This site on a ribonuclease H from the Patescibacteria group poses a mixed chemical problem. A strand offers backbone hydrogen bonds, the neighbouring helices present nonpolar side chains, and a nearby loop carries both positive and negative charges. A binder must make up for the water it displaces from each. All structures and binding effects here are inferred by computation, not observed.

Target sequence: MPLYLGGDDSVQKSILLHYDVEIWTDGACINNGTPRARAAWAFVSGDTEMAGLVEGKQTNNVAEGLAIYHALVWAGEQGHKKIKLSTDSQISLFNLQKDPHKVKVNADIFHNIAAVIKKYGLVVQYIKVLGHSGDIGNDRVDKLANSTARG

Starting binder, a 92-residue minibinder: QQILKMVPESEYDKLADKVLRKFQELEDKKASKKKKERVALVYKRDGIYYVFIWEFDENGKEVFSQAIVDTKEEAKKLLEEFGFDPEKVIIQ

In silico complex, binder last:
């Protein structure tokens, strides 16, 4: 933000994102790195909880990316436009900050996230949370992802 | 301080890397929290505009926001809503 000191404080405070909905996402992968790996994605928002098994490559990073994808599809389908999304996935945040064309690993997921953002006209604010740090939303979604992966 | 750039595709990776390194430096130096920088980057690829915004929240936590829009005018309007000055576009 430019230093707008002579101006109206209400102008400088813009929304900084006045969000329509707050979402927490997470992925889980049991037996990671083995042939029996099983991954799941999840998101929570208010009373909504959604999760599913990963199809295809069973890794935590795939699950984390898919959780963001599914959360944003849901938000767009609900008619939300300004989204606050919390994740503990540093790798997903790193990839989201790239031109999707430059993403090398799991590129299809990040292409699809970009497409959803454009399709629904979303403005998404990402919050990095620390895993197991006591954030209630992150604790909820972590439990959901892990229970889904375990079956 | 705000850094707003409309960049050609051929220069995006270099500028993005510089912006990300700058933000990492600021996050590592707690003393700089008193004068927190906000950075916006807009680039065009395949006829659409990617808007990226890096800033710090009231607790000093790094926040990344993004949108993808069809026109330069939409990108500028979004940057103005976030409180950026579009006159500080550095590269086209």
């Amino acid at each position: 933000m430019p230093l707008y000191l002579g101006g109206d404080d209400s102008v400088q405070k813009s929304i900084l994102l006045h969000y329509d909905v707050e979402i927490w996402t997470d992925g889980a992968c049991i037996n990671n790195g083995t042939p029996r790996a099983r991954a799941a994605w999840a998101f929570v928002s208010g009373d909504t909880e959604m999760a599913g098994l990963v199809e295809g490559k069973q890794t935590n990073n795939v699950a984390e990316g898919l959780a963001i994808y599914h959360a944003l599809v849901w938000a767009g389908e609900q008619g939300h436009k300004k989204i606050k999304l919390s994740t503990d996935s540093q790798i997903s945040l790193f990839n989201l900050q790239k031109d999707p064309h430059k993403v090398k690993v799991n590129a299809d997921i990040f292409h699809n996230i970009a497409a959803v953002i454009k399709k629904y006209g979303l403005v998404v604010q990402y919050i990095k949370v620390l895993g197991h740090s006591g954030d209630i939303g992150n604790d909820r979604v972590d439990k959901l992802a892990n229970s889904t992966a375990r079956g | 301080q705000q850094i707003l750039k409309m960049v050609p595709e051929s220069e995006y990776d270099k500028l993005a890397d510089k912006v990300l390194r700058k933000f990492q430096e600021l996050e590592d130096k707690k003393a700089s929290k008193k004068k927190k920088e906000r950075v916006a980057l807009v680039y065009k690829r395949d006829g659409i505009y990617y808007v990226f915004i890096w800033e710090f929240d009231e607790n000093g936590k790094e926040v990344f926001s993004q949108a993808i829009v069809d026109t330069k005018e939409e990108a500028k309007k979004l940057l103005e809503e976030f409180g950026f000055d579009p006159e500080k576009v550095i590269i086209q």

Every substitution is in the binder. Each variant is compared with the baseline, the best design so far, which begins as the starting sequence.

## Variant 1

Bearing aspartate 13 to glutamine and glutamate 55 to aspartate, the binder is predicted to bind with about unchanged strength. Position 13 trades its salt bridge with target Lys102 for packing on Lys98 and a hydrogen bond to the Asp99 backbone, which may compensate. Position 55 had only grazed the target. The baseline stays.

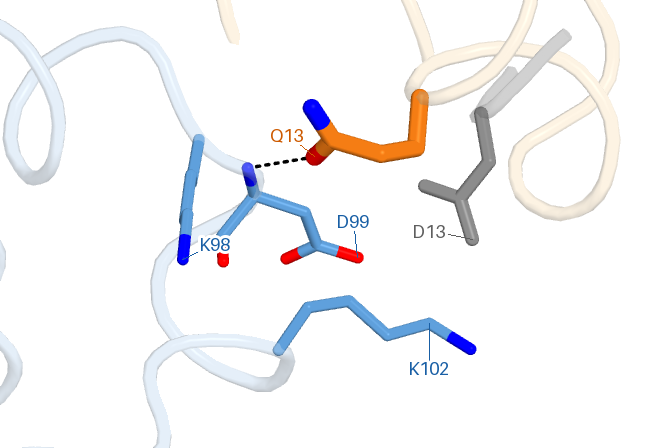
Aspartate 13 to glutamine near target Lys98, Asp99 and Lys102, with the old side chain gray, the new orange and target residues blue. These views use one predicted model apiece and draw its polar contacts as dashes; the description keeps to bonds found in a majority of the models.

## Variant 2

The form with phenylalanine 64 to glutamate and aspartate 85 to serine grips the target far less tightly in the model. Glu64 keeps the backbone pairing with target Tyr126 and hydrogen-bonds to Gln97, but loses the ring's packing on Leu96. Position 85 makes no steady contact, so a charge replacing nonpolar packing is the likelier cause. Neither substitution is kept.

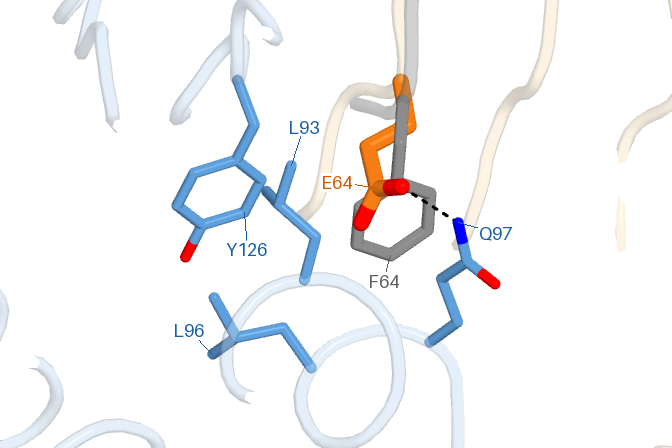
Phenylalanine 64 to glutamate beside target Leu96, Gln97 and Tyr126.

## Variant 3

The binder is altered by glutamine 66 to arginine and alanine 67 to leucine. Its predicted grip is thereby greatly loosened. Gln66 had hydrogen-bonded to target Tyr126 and the Val124 backbone, while Ala67 lay against Val123. Larger side chains may crowd this strand pairing, but no reliable bound structure emerges to test that. Both are dropped.

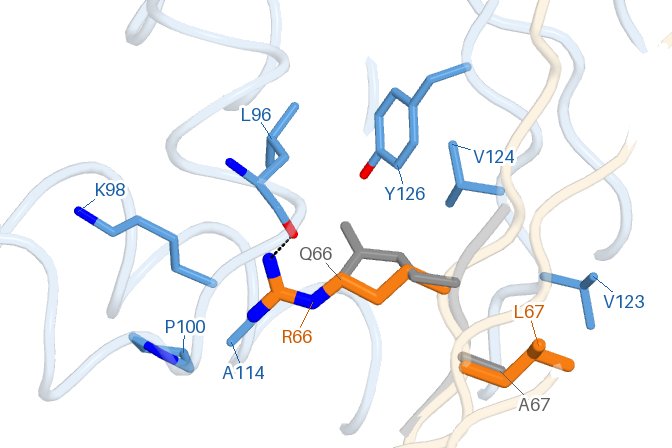
Glutamine 66 to arginine and alanine 67 to leucine near target Val123, Val124 and Tyr126.

## Variant 4

Phenylalanine 52 to tyrosine with phenylalanine 64 to aspartate is expected to weaken binding. Position 52 moves from target Lys98 to Gln97. Asp64 keeps the backbone pairing and hydrogen-bonds to Gln97, but no longer packs on Leu96, Gln97 or Tyr126. As in variant 2, a carboxylate seems a poor replacement for the ring. The baseline stays.

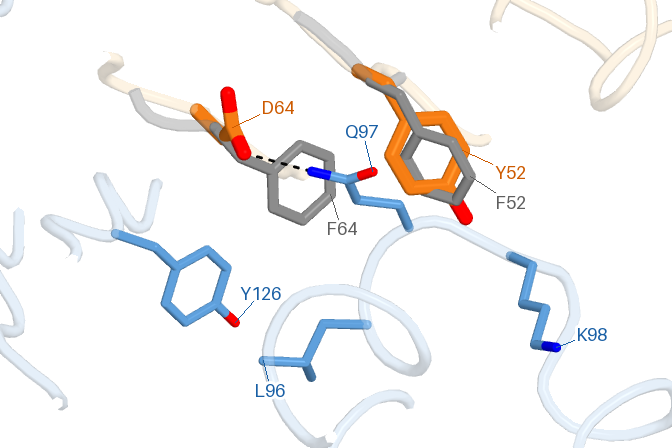
Phenylalanine 52 to tyrosine and phenylalanine 64 to aspartate near target Leu96, Gln97, Lys98 and Tyr126.

## Variant 5

The computed annotation for arginine 38 to tyrosine with serine 65 to arginine is roughly affinity-neutral. Previously without steady contact, position 38 now pairs with the target Gly6 backbone and packs on Gly7, Gln12 and Leu16. Arg65 adds a hydrogen bond to target Gln125. These extra contacts bring no clear gain, and neither substitution is kept.

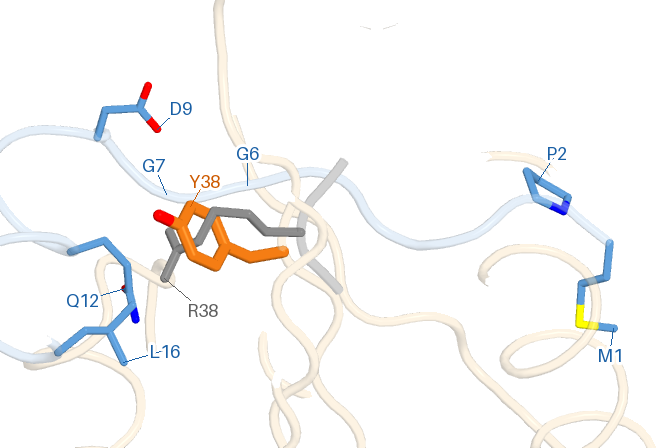
Arginine 38 to tyrosine near target Gly6, Gly7, Gln12 and Leu16.

## Variant 6

Predicted affinity for the variant with tryptophan 54 to glutamine and lysine 61 to methionine stays about the same. Position 54 gives up its hydrogen bond and most of its packing with target Gln97, while position 61 loses a marginal contact with Lys128. The large indole appears dispensable here. The baseline stays.

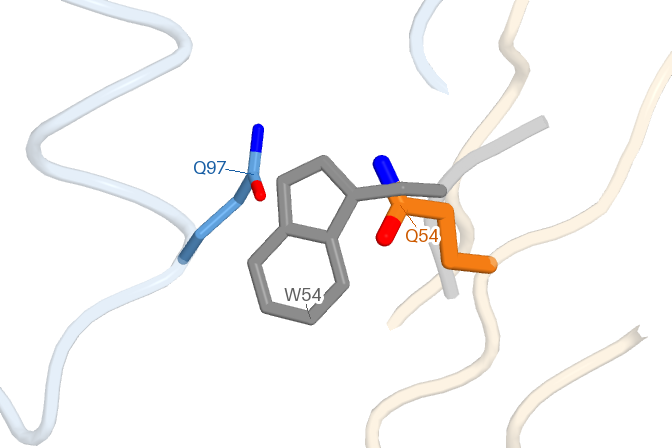
Tryptophan 54 to glutamine beside target Gln97.

## Variant 7

Bearing tyrosine 12 to arginine and arginine 45 to lysine, the binder is predicted to bind about as strongly. Arg12 gives up a hydrogen bond to the target Gln97 backbone and forms a salt bridge with Asp99, while position 45 loses its own bridge to that aspartate. The exchange may simply balance out, and is not kept.

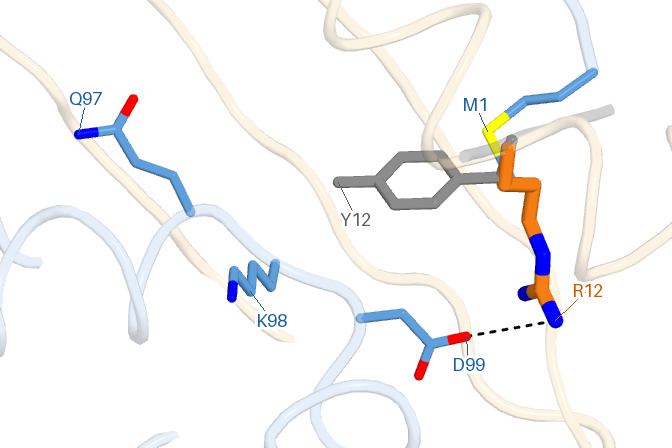
Tyrosine 12 to arginine near target Gln97, Lys98 and Asp99.

## Variant 8

The form with arginine 38 to glutamine and lysine 61 to asparagine grips about as tightly in the model. Arg38 had no steady contact, Lys61 only brushed target Lys128, and neither amide finds a partner. These two positive charges seem to contribute little to the present baseline, which stays.

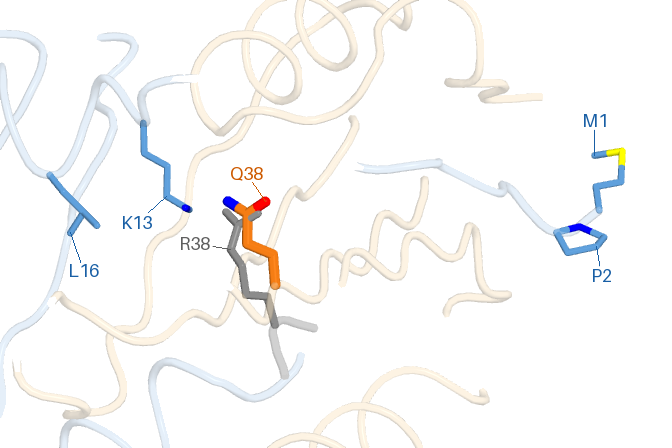
Arginine 38 to glutamine with target Met1, Pro2, Lys13 and Leu16.

## Variant 9

The binder is altered by tyrosine 43 to phenylalanine and arginine 45 to glutamate. Its predicted grip is kept much as it was. Target Asp99 loses both a hydrogen bond and a salt bridge, and now faces a like charge. Water may screen the repulsion, and a new hydrogen bond from binder Asp46 to target His101 may help. Neither substitution is kept.

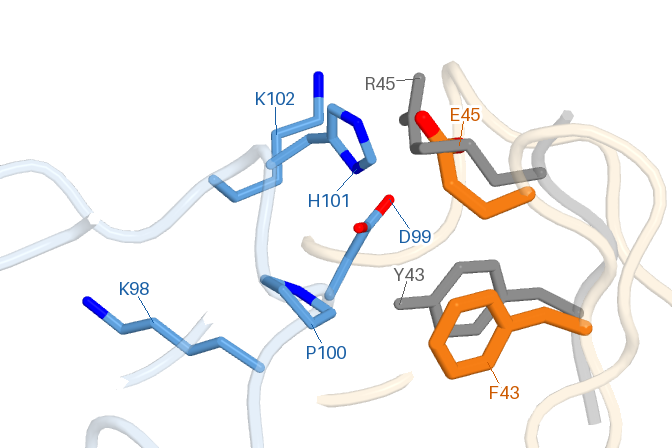
Tyrosine 43 to phenylalanine and arginine 45 to glutamate near target Asp99 and His101.

## Variant 10

Glutamate 55 to glycine with isoleucine 68 to valine is expected to improve binding. The smaller Val68 leaves target Ala114 but still packs on Ile117 and Lys118, and position 55 grazes Ile15 instead of Gln125. The binder shifts: its Arg38 packs on target Ile15, its Phe56 pairs with the Ile15 backbone, and its Glu58 hydrogen-bonds to Ser14. Trimming side chains may let it engage this loop, though neither substitution can be credited alone. This becomes the baseline.

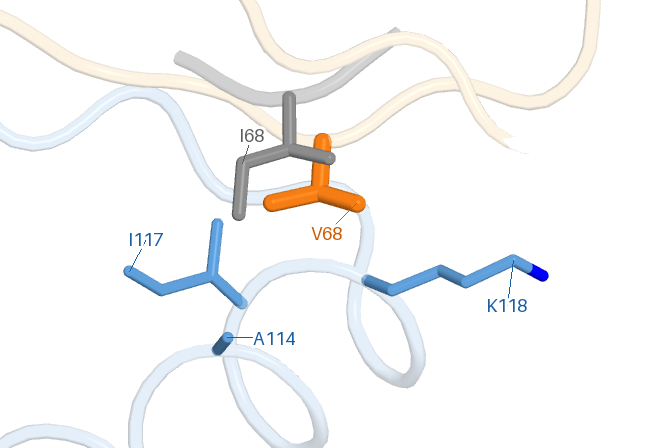
Isoleucine 68 to valine near target Ala114, Ile117 and Lys118.

## Variant 11

The computed annotation for lysine 35 to tyrosine with leucine 79 to phenylalanine is roughly affinity-neutral. Position 35 exchanges packing on target Asp9 for a glancing contact with Gln12, and position 79 still has no steady partner. Neither ring finds a surface to cover, so the baseline stays.

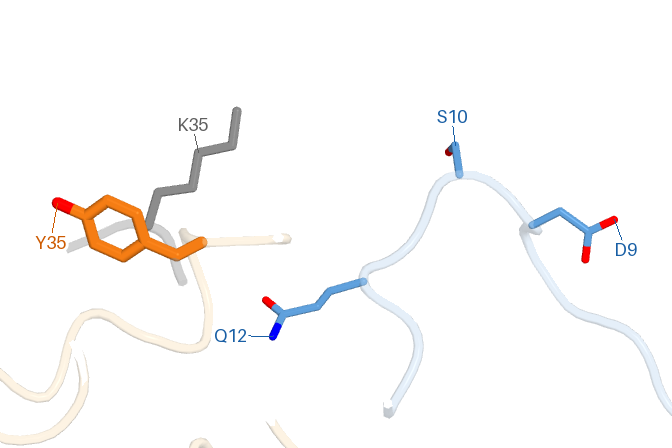
Lysine 35 to tyrosine near target Asp9, Ser10 and Gln12.

## Variant 12

Predicted affinity for the variant with arginine 38 to leucine and aspartate 85 to glutamate goes down. Position 38 stops packing on target Ile15, and binder Glu58 and Ser65 lose hydrogen bonds to target Ser14 and Gln125. Arg38 may matter more now that it reaches Ile15, although an indirect effect from position 85 remains possible. Both are dropped.

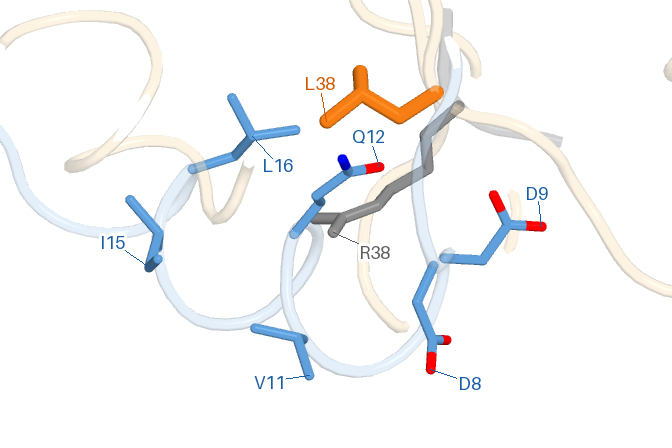
Arginine 38 to leucine near target Gln12, Ile15 and Leu16.

## Variant 13

Bearing glutamine 66 to valine and alanine 67 to isoleucine, the binder is predicted to bind far less strongly. Val66 loses the side-chain hydrogen bond to target Tyr126 and the packing on Ile117, and its backbone partner changes from Val124 to Tyr126. Ile67 packs on target Leu17 and Gln125. The strand seems to slip out of register, perhaps through lost hydrogen bonding or added bulk. The baseline stays.

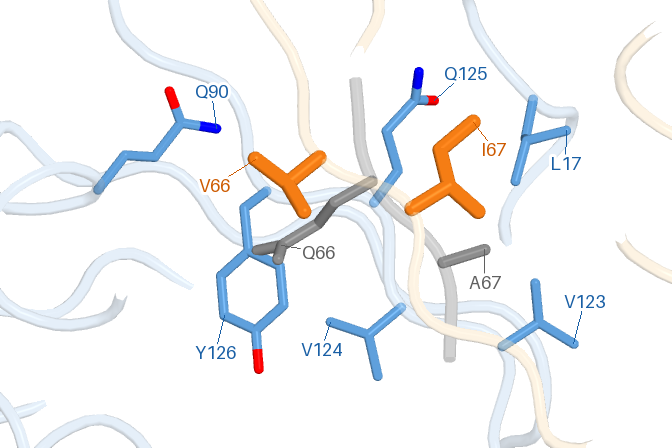
Glutamine 66 to valine and alanine 67 to isoleucine near target Val124, Gln125 and Tyr126, with the old binder overlaid on the new pose.

## Variant 14

The form with lysine 35 to serine and glutamate 62 to phenylalanine grips more tightly in the model. Ser35 releases target Asp9, and position 62 skims Gln97 instead of Tyr126 and Ile127. As the binder shifts, its Tyr12 hydrogen-bonds to the target Gln97 backbone, while its Arg45 loses the bridge to Asp99. These contacts do not readily explain the gain. Both substitutions enter the baseline.

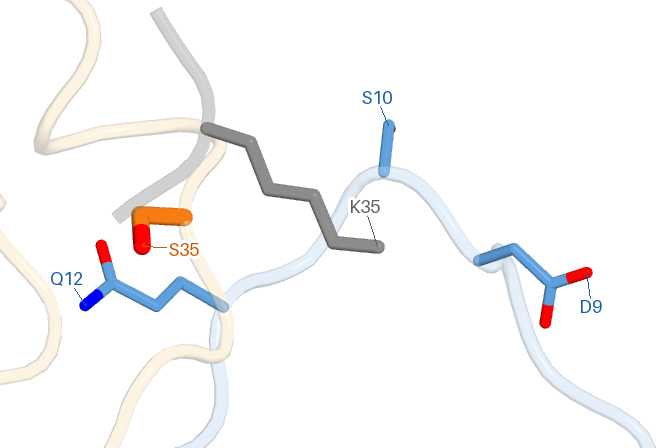
Lysine 35 to serine near target Asp9, Ser10 and Gln12.

## Variant 15

The binder is altered by methionine 6 to lysine and glutamine 24 to lysine. Its predicted grip is thereby loosened. Neither position had a steady contact, and Lys6 merely brushes target Met1. Binder Tyr12 and Asp13 lose hydrogen bonds to the target backbone, although Arg45 regains its salt bridge. The effect is presumably indirect, and both are dropped.

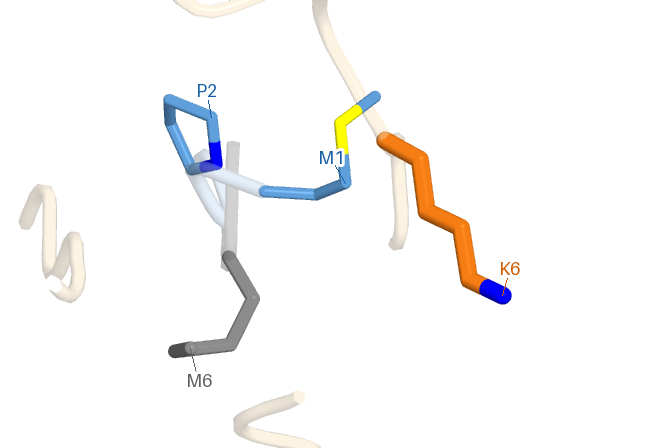
Methionine 6 to lysine near target Met1 and Pro2, with the old binder overlaid on the new pose.

## Variant 16

Glutamate 9 to alanine with proline 86 to threonine is expected to leave binding about as is. Ala9 removes a like charge beside target Asp99 and hydrogen-bonds through its backbone to Lys102, while position 86 still lacks steady contact. As in variant 9, repulsion near Asp99 seems to matter little. The baseline stays.

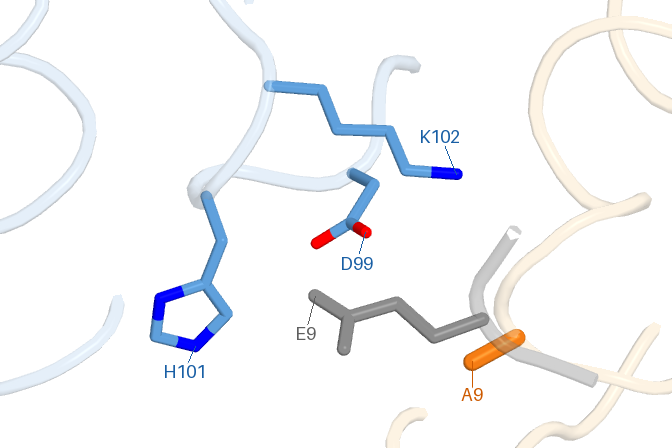
Glutamate 9 to alanine near target Asp99, His101 and Lys102.

## What the target wants

The best design is variant 14, carrying lysine 35 to serine, glutamate 55 to glycine, glutamate 62 to phenylalanine and isoleucine 68 to valine. It is predicted to bind better than the start, with a confidently modelled interface.

Final sequence: QQILKMVPESEYDKLADKVLRKFQELEDKKASKKSKERVALVYKRDGIYYVFIWGFDENGKFVFSQAVVDTKEEAKKLLEEFGFDPEKVIIQ

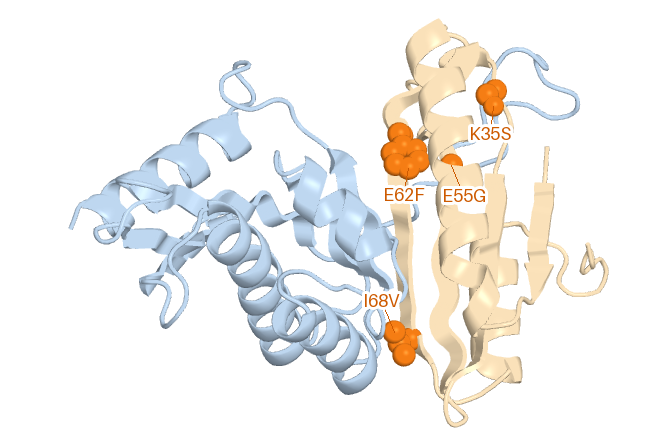
The final complex, with the target pale blue, the binder pale orange and side chains that differ from the start as orange spheres.

The predictions favor a binder strand paired with target Val124 to Tyr126. They favor an aromatic ring at binder position 64 against target Leu96 and Tyr126, glutamine at 66 to hydrogen-bond with Tyr126, and a small alanine at 67 against Val123. A compact nonpolar residue at 68 suits target Ile117 and Lys118, with valine favored alongside glycine at 55. Once the binder engages target Ile15, keeping arginine at 38 appears preferable.

Salt bridges to target Asp99 and Lys102 look negotiable, and extra contacts alone promise little. The predictions argue against a carboxylate at 64, against replacing Gln66 while enlarging Ala67, and against lysines at both 6 and 24. Because substitutions came in pairs, each single-position preference remains an inference.